User: The target is a Cyanovirin-N domain-containing protein from Sordariomycetes: MKSSGLISTLMAAALLPAAQATWCQFFYDDHCSNSASGSTNFDCANNNIFPNNGGYVKCHRTKANHQACQVHRCPDGSCTTGKTYNVLADESCINLEGAGPYYQLHIS

The starting binder is a nanobody, numbered sequentially: QVQLQESGGGLVQAGGSLRLSCVASGRTISDDNNVWFRQAPGKERKFVAAINGERLYYAESVKGRFTISRDNAKNTVHLQMNSLKPEDTAVYYCHSVSFALFEDYWGKGTQVTVSS

Structure prediction before any mutation:
């Protein structure tokens, strides 16, 4: 594997698409224009709980992958309570009715 | 030991102003996503404003009235609150998120009460 600077190799990009086959990005605004996490993509198959202060979400998929991501907005880092949204991976901007402060994603 | 400490809350009449400060110790927060939240009794915590690098973001309900800023020399985030309304009454919390370290920290909150 070759990496230098910004990991600008096509090989790294080719290895990542499968791991991010259904993924989401979080935003501060109702047009999903102002990223709440920079360019970070959150893989819906990665069930780790993470802090994020966006209140709007846009989810994407590659062809033939899961059409939705279960987005759990959690009031604390345990994610034992909170609200869950079935967000279609169709790039629409979805209001999560609150801004994190923690999220957990599931594919389904 | 990382700590965030809010100050500057208090009781103010509608139309008045307050300036909140969140002082961080134990780490430098200038590269974090620094956020103010507020929580009214019995309600969910709500986003107010964020500063990430030089980009500023505001909830629609506070645009034009509140200004977030950061003083890197003092490791402090501020929230200038003007034209205060009774609806702004809440405990205000600062939240600092490092995406590089996947770490986050909360302050203990400061009460803001706006009387009519």
């Amino acid at each position: 594997m070759k990496s230098s600077g910004l990991i600008s190799t096509l090989m790294a990009a080719a290895l990542l698409p499968a791991a991010q086959a259904t993924w989401c990005q979080f935003f501060y605004d109702d047009h999903c224009s102002n990223s709440a996490s920079g360019s970070t993509n959150f893989d819906c198959a990665n069930n780790n709980i993470f802090p994020n202060n966006g209140g709007y979400v846009k989810c994407h998929r590659t062809k033939a992958n899961h059409q939705a991501c279960q987005v759990h907005r959690c009031p604390d880092g345990s994610c034992t309570t909170g609200k869950t949204y079935n967000v279609l991976a169709d790039e629409s901007c979805i209001n999560l009715e609150g801004a994190g402060p923690y999220y957990q994603l599931h594919i389904s | 030991q990382v700590q965030l400490q809010e100050s500057g809350g208090g009781l103010v009449q509608a139309g008045g102003s307050l300036r909140l400060s969140c002082v961080a110790s134990g780490r430098t927060i200038s590269d974090d996503n620094n956020v103010w939240f507020r929580q009214a009794p019995g309600k969910e915590r709500k986003f107010v404003a964020a500063i990430n690098g030089e980009r500023l973001y505001y909830a629609e309900s506070v645009k034009g009235r509140f200004t977030i800023s950061r003083d890197n020399a003092k490791n402090t985030v501020h929230l200038q609150m003007n034209s205060l309304k009774p609806e702004d009454t809440a405990v205000y919390y600062c939240h600092s998120v490092s995406f590089a370290l996947f770490e986050d920290y909360w302050g203990k909150g400061t009460q803001v009460t706006v009387s009519s």

Where do they meet?

Model: The site is mostly target loops, including Y28, S33 to S37, T40, F42, F50, P51, N53, A99 and P101, plus Y102 on a strand. All structures and binding effects here are computed predictions, not laboratory measurements.

User: What verdict would you give V to T at position 35 with F to I at position 99?

Model: Favourable; predicted binding rises, and both substitutions carry forward. In CDR1, threonine keeps valine's shape and packing against target N53 while adding a hydrogen bond, a plausible source of the gain. In CDR3, F99 lies against target A36 and S37, whereas the smaller isoleucine only grazes them and T40.

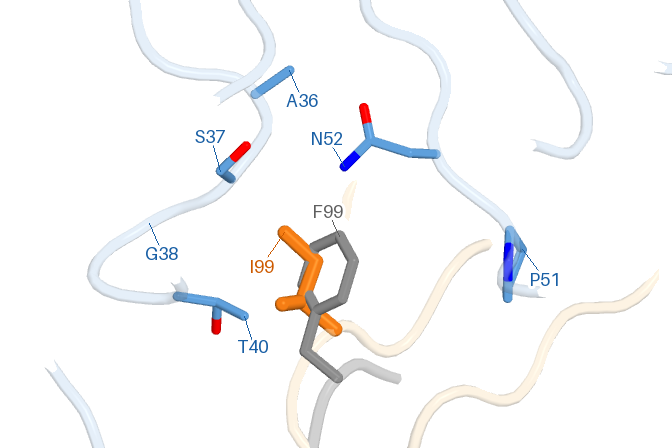
F to I at position 99 near target A36, S37 and T40, with the old side chain gray, the new orange and target residues blue. Throughout, dashed lines are the polar contacts of just the one model drawn; only those that persist from model to model count as bonds in the text.

User: Will T to N at position 35 with D to S at position 104 bind worse?

Model: Yes, far worse in the prediction, with no reliable pose. D104, in CDR3, normally rests against target P51 and Y102 and hydrogen-bonds to Y102. Serine may be too short for that, though T35 changes too.

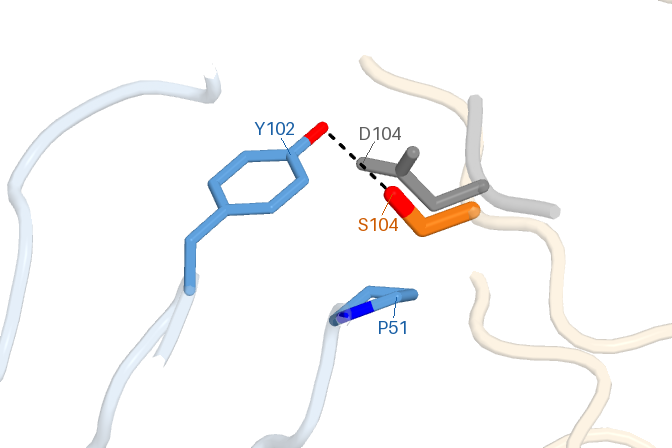
D to S at position 104 beside target P51 and Y102.

User: If we make N to R at position 52, Y to N at position 57 and F to L at position 102, do we lose affinity?

Model: No, predicted affinity holds about level, so the best design so far stays. In CDR2, R52 touches the target as lightly as the asparagine, and N57 trades tyrosine's packing on target N34 for a hydrogen bond. In CDR3, L102 settles against target F42, which phenylalanine only brushes.

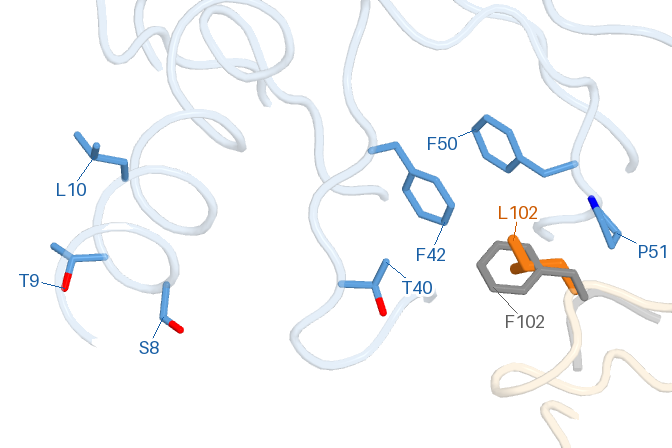
F to L at position 102 near target F42, F50 and P51.

User: Summarise the consequence of E to I at position 103 with D to V at position 104.

Model: Greatly reduced predicted binding, without a dependable pose. E103, in CDR3, only skims target P51, so the likelier cause is that valine cannot make D104's hydrogen bond to target Y102.

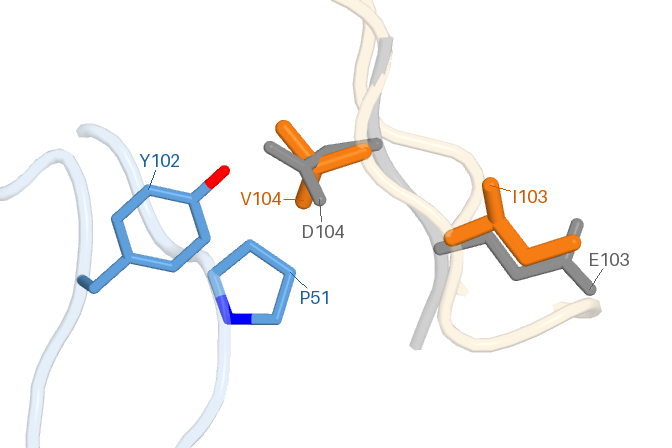
E to I at position 103 and D to V at position 104, overlaid on the earlier pose near target P51 and Y102.

User: Could T to N at position 35, I to Q at position 99 and F to L at position 102 cost some grip?

Model: No, the modelled grip stays about the same, and none is kept. N35 still bonds to target N53, Q99 leans on target S37 and L102 meets target F42. Binder H95 loses its own bond to N53, perhaps offsetting the added packing.

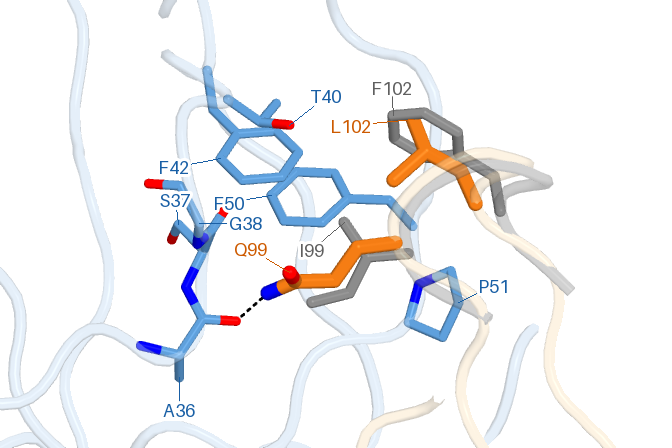
I to Q at position 99 and F to L at position 102 near target S37 and F42.

User: My colleague thinks Y to G at position 57, Y to F at position 58 and F to I at position 102 weaken binding. Is that true?

Model: No, predicted binding strengthens, making this the best design so far. Glycine gives up most of tyrosine's contact with target Y28 and N34, but binder L56 gains a backbone hydrogen bond to N34, perhaps because CDR2 can sit closer. Binder I99 also settles onto target S37. Neither residue at CDR2 position 58 makes steady contact, and I102 only brushes target F50 and P51.

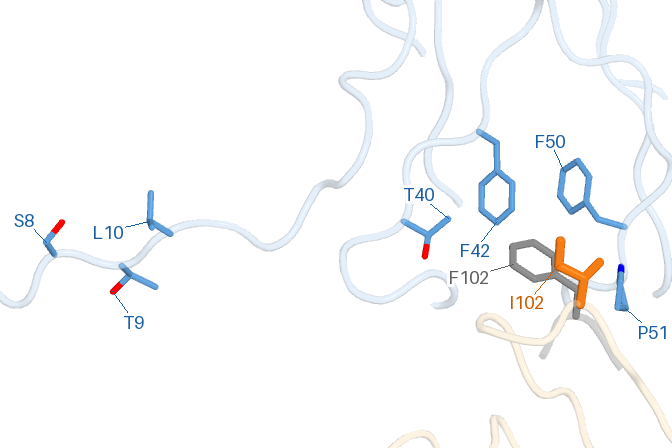
F to I at position 102 near target F42, F50 and P51.

User: What is your verdict on T to V at position 35, N to D at position 52 and G to K at position 57?

Model: Very unfavourable; predicted binding drops sharply. D52 and K57 form new hydrogen bonds to target Y28 and the S35 to G38 loop, but the pose shifts. V35 leaves target N53 for Y28, and binder N33 loses its bond to target A36. The new bonds apparently cannot make up for the displaced ones.

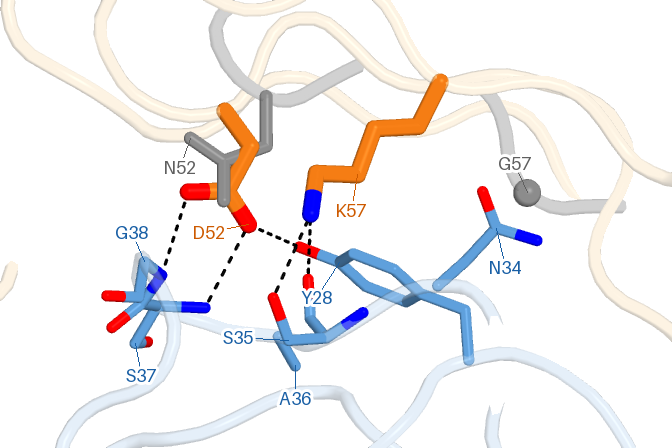
N to D at position 52 and G to K at position 57 beside target Y28 and N34 to G38.

User: Will I to L at position 102 with D to S at position 104 bind worse?

Model: Yes, much worse in the model, with no trustworthy pose. Leucine at 102 appears in earlier designs that hold level, so suspicion falls on disturbing D104's contacts with target P51 and Y102.

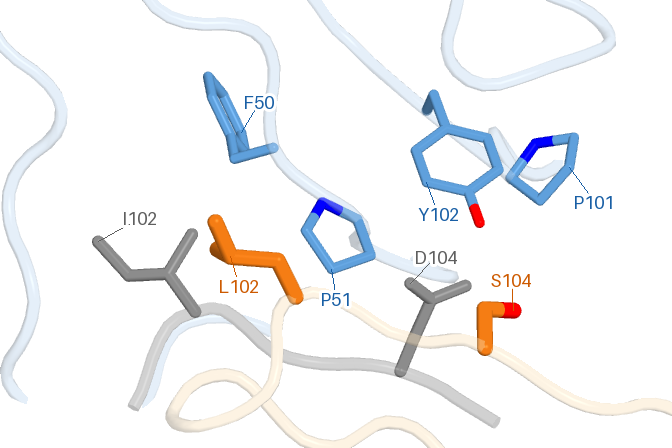
I to L at position 102 and D to S at position 104 near target F50, P51 and Y102.

User: Do we lose affinity with T to N at position 35 and I to L at position 102?

Model: Yes, predicted affinity falls steeply. N35 keeps the bond to target N53, binder H95 loses its own, and L102 only grazes target P51. An earlier design with both substitutions loses that H95 bond yet holds level, so the contacts do not fully explain this.

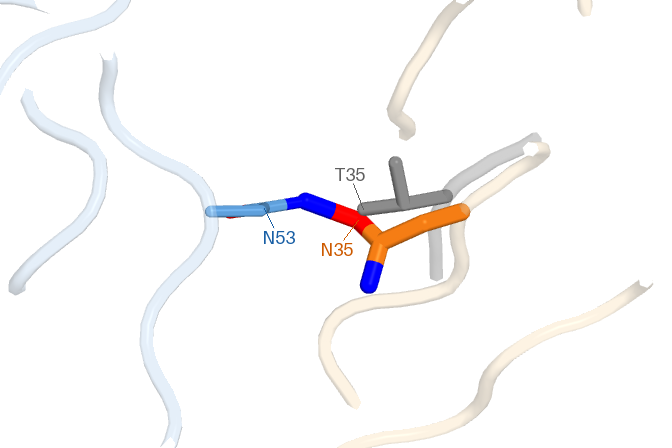
T to N at position 35 beside target N53.

User: What follows from I to V at position 99 with I to L at position 102?

Model: Enhanced predicted binding, giving a new best design so far. The smaller valine keeps isoleucine's contacts with target S37 and T40, while L102 moves from brushing target F50 and P51 to nestling against F42, a good hydrophobic match. Binder N52 also gains a bond to the backbone of target S35. Neither substitution can take sole credit.

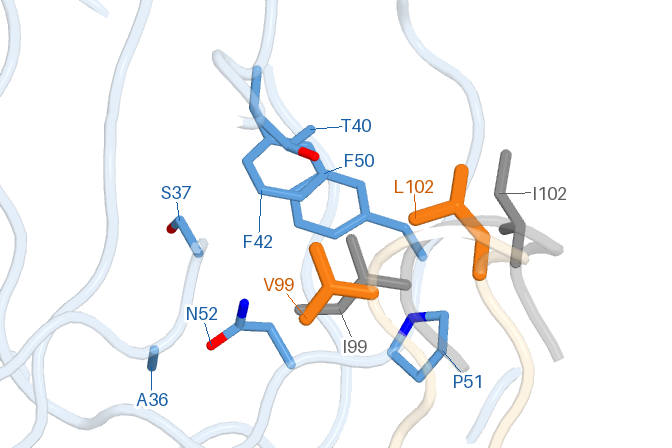
I to V at position 99 and I to L at position 102 near target S37, T40 and F42.

User: Could T to V at position 35, V to Y at position 99 and D to M at position 104 loosen the grip?

Model: Yes, the modelled grip loosens greatly and the pose shifts. Y99 reaches target A36, F42 and N52, but V35 swaps target N53 for Y28, and M104 lies against target Y102 without a hydrogen bond. Added bulk seems a poor replacement for those polar contacts.

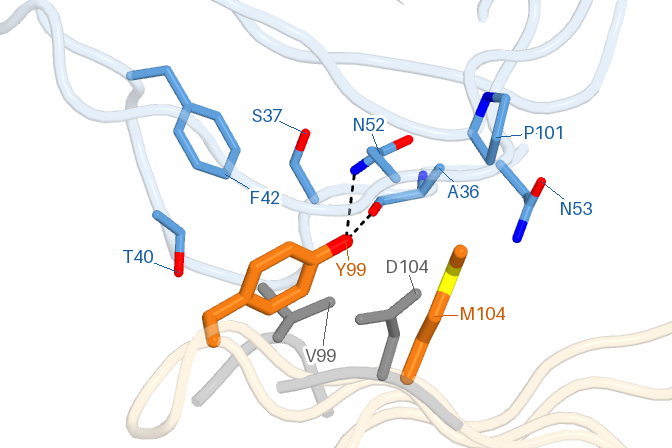
V to Y at position 99 and D to M at position 104 near target A36, F42 and P101.

User: Is my colleague right that L to F at position 56, V to P at position 97 and E to Y at position 103 bind more poorly?

Model: Yes, far more poorly by prediction, with no credible pose. In CDR2, L56 bonds through its backbone to target N34; in CDR3, V97 rests on target P51, which E103 skims. Proline may distort CDR3, but either new aromatic ring could also interfere.

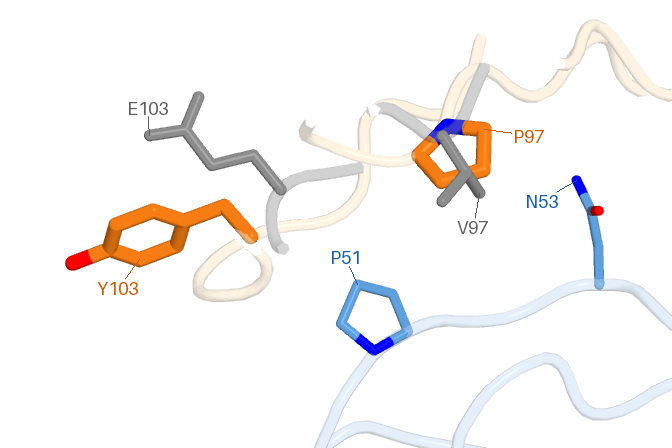
V to P at position 97 and E to Y at position 103, overlaid on the earlier pose near target P51 and N53.

User: How do you judge T to I at position 35 with D to G at position 104?

Model: Very unfavourable; predicted binding plunges and no reliable pose emerges. Neither new residue has a side chain able to hydrogen-bond, which probably costs the links to both target N53 and Y102.

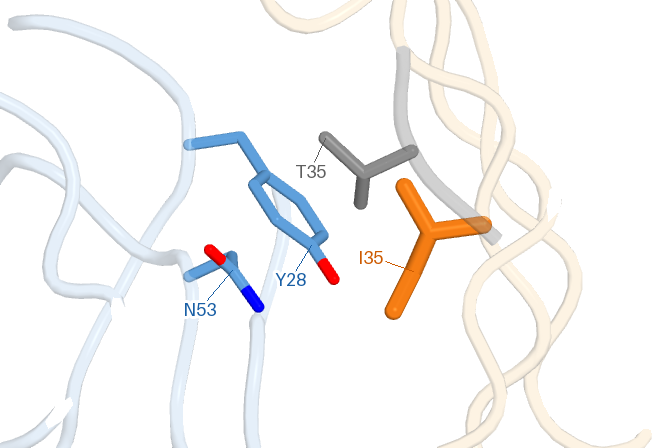
T to I at position 35 near target Y28 and N53.

User: Will T to H at position 35 with A to M at position 50 bind worse?

Model: Yes, far worse as computed, and the pose is uncertain. T35 fits against target N53, and A50, in CDR2, against target Y28. Both replacements are larger and may crowd the interface.

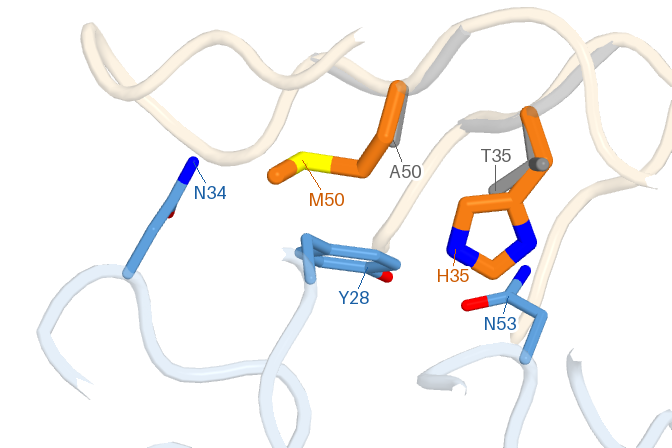
T to H at position 35 and A to M at position 50, overlaid on the earlier pose near target Y28 and N53.

User: Do we lose affinity with N to E at position 33, N to D at position 52 and D to N at position 104?

Model: Yes, a large loss is predicted, with no settled pose. Binder N33, in CDR1, bonds to target Y28 and the A36 backbone, and binder N52 to the S35 backbone. Carboxylates cannot donate hydrogen bonds as those amides can, and position 104 loses its charge; any of these could matter.

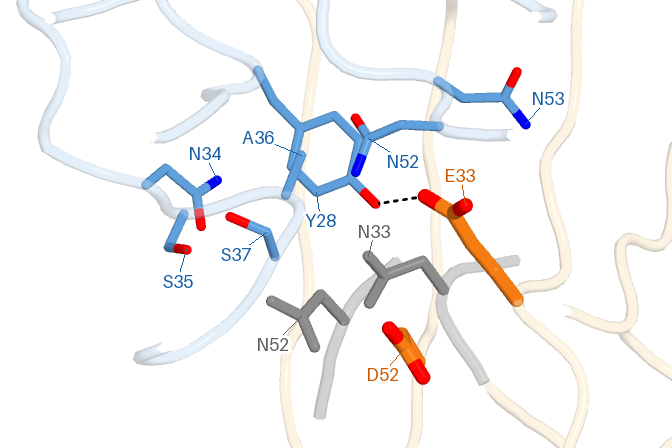
N to E at position 33 and N to D at position 52 near target Y28, S35 and A36.

User: Summarise V to F at position 97 with V to R at position 99.

Model: Much reduced predicted binding, without a dependable pose. The valines sit against target P51 and against S37 and T40, where a ring and a long charged chain may not fit.

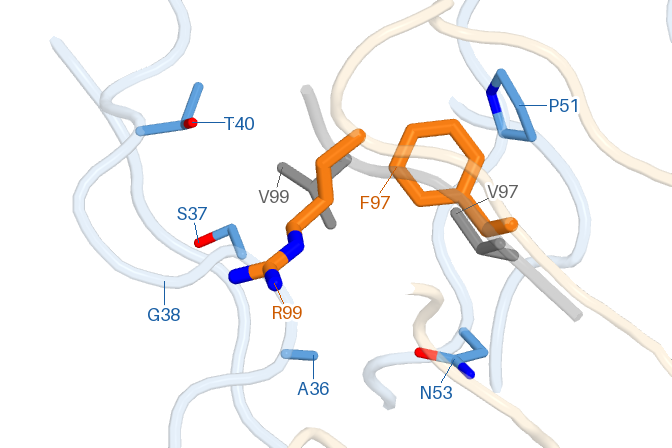
V to F at position 97 and V to R at position 99 near target S37, T40 and P51.

User: Could T to N at position 35, G to K at position 57 and E to D at position 103 cost some grip?

Model: Yes, the modelled grip weakens greatly, leaving no trustworthy pose. Lysine adds bulk where glycine just brushes target N34, and asparagine may disturb the bonding around target N53. E103 hardly meets the target, making it a weaker suspect.

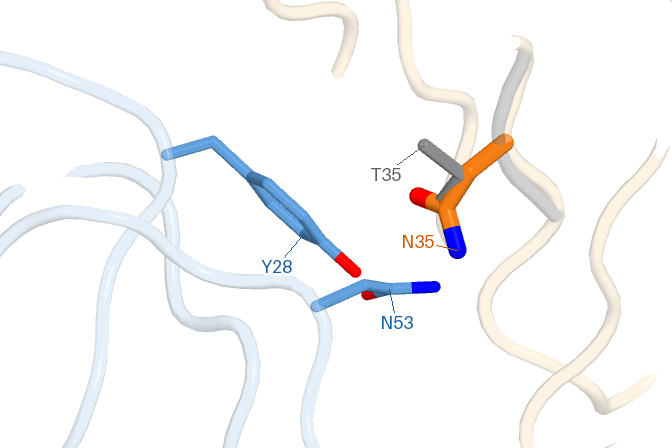
T to N at position 35, overlaid on the earlier pose near target Y28 and N53.

User: My colleague expects T to V at position 35 with D to G at position 104 to bind more poorly. Do you agree?

Model: Yes, predicted binding is far poorer, with no credible pose. Valine lacks the hydroxyl that bonds to target N53, and glycine has no side chain to offer target P51 and Y102.

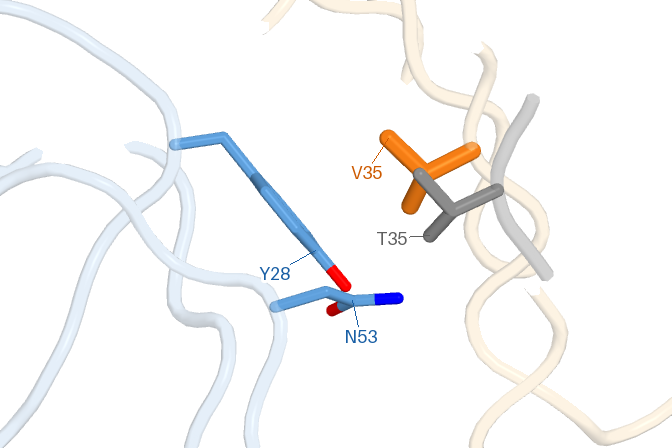
T to V at position 35 near target Y28 and N53.

User: Which design is best overall?

Model: The one carrying T35, G57, F58, V99 and L102, which has a confidently modelled interface and is predicted to bind far better than the start: QVQLQESGGGLVQAGGSLRLSCVASGRTISDDNNTWFRQAPGKERKFVAAINGERLGFAESVKGRFTISRDNAKNTVHLQMNSLKPEDTAVYYCHSVSVALLEDYWGKGTQVTVSS

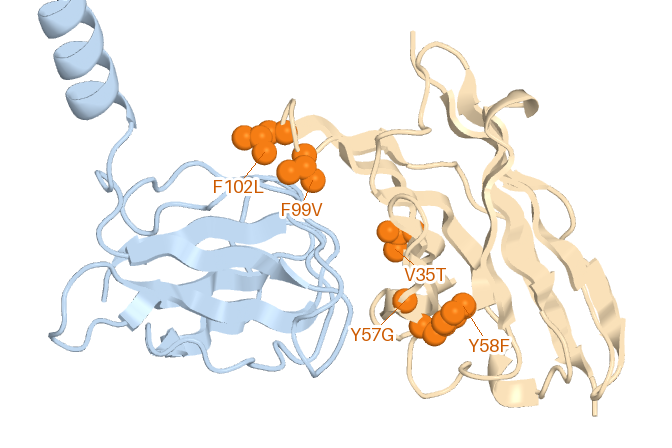
The final complex, with the target pale blue, the binder pale orange and side chains that differ from the start as orange spheres.

User: What does this target want from a binder?

Model: The predictions favour compact side chains and a few well-placed hydrogen bonds. Binder T35 and H95 bond to target N53, while binder D104 and W106 bond to target Y102. Every design replacing D104 fares far worse, though always alongside other substitutions.

Along the target's S33 to A36 loop, the favoured arrangement has binder N33, N52, R55 and the L56 backbone making hydrogen bonds, with glycine at 57. Modest hydrophobic residues supply packing: binder A50 on target Y28, V97 on P51, V99 on S37 and T40, and L102 on F42.

The predictions argue against combinations that remove the hydroxyl at 35, put acids at 33 or 52 or lysine at 57, or add bulk at 50, 97 or 99. Extra contacts do not help in the designs where the pose shifts.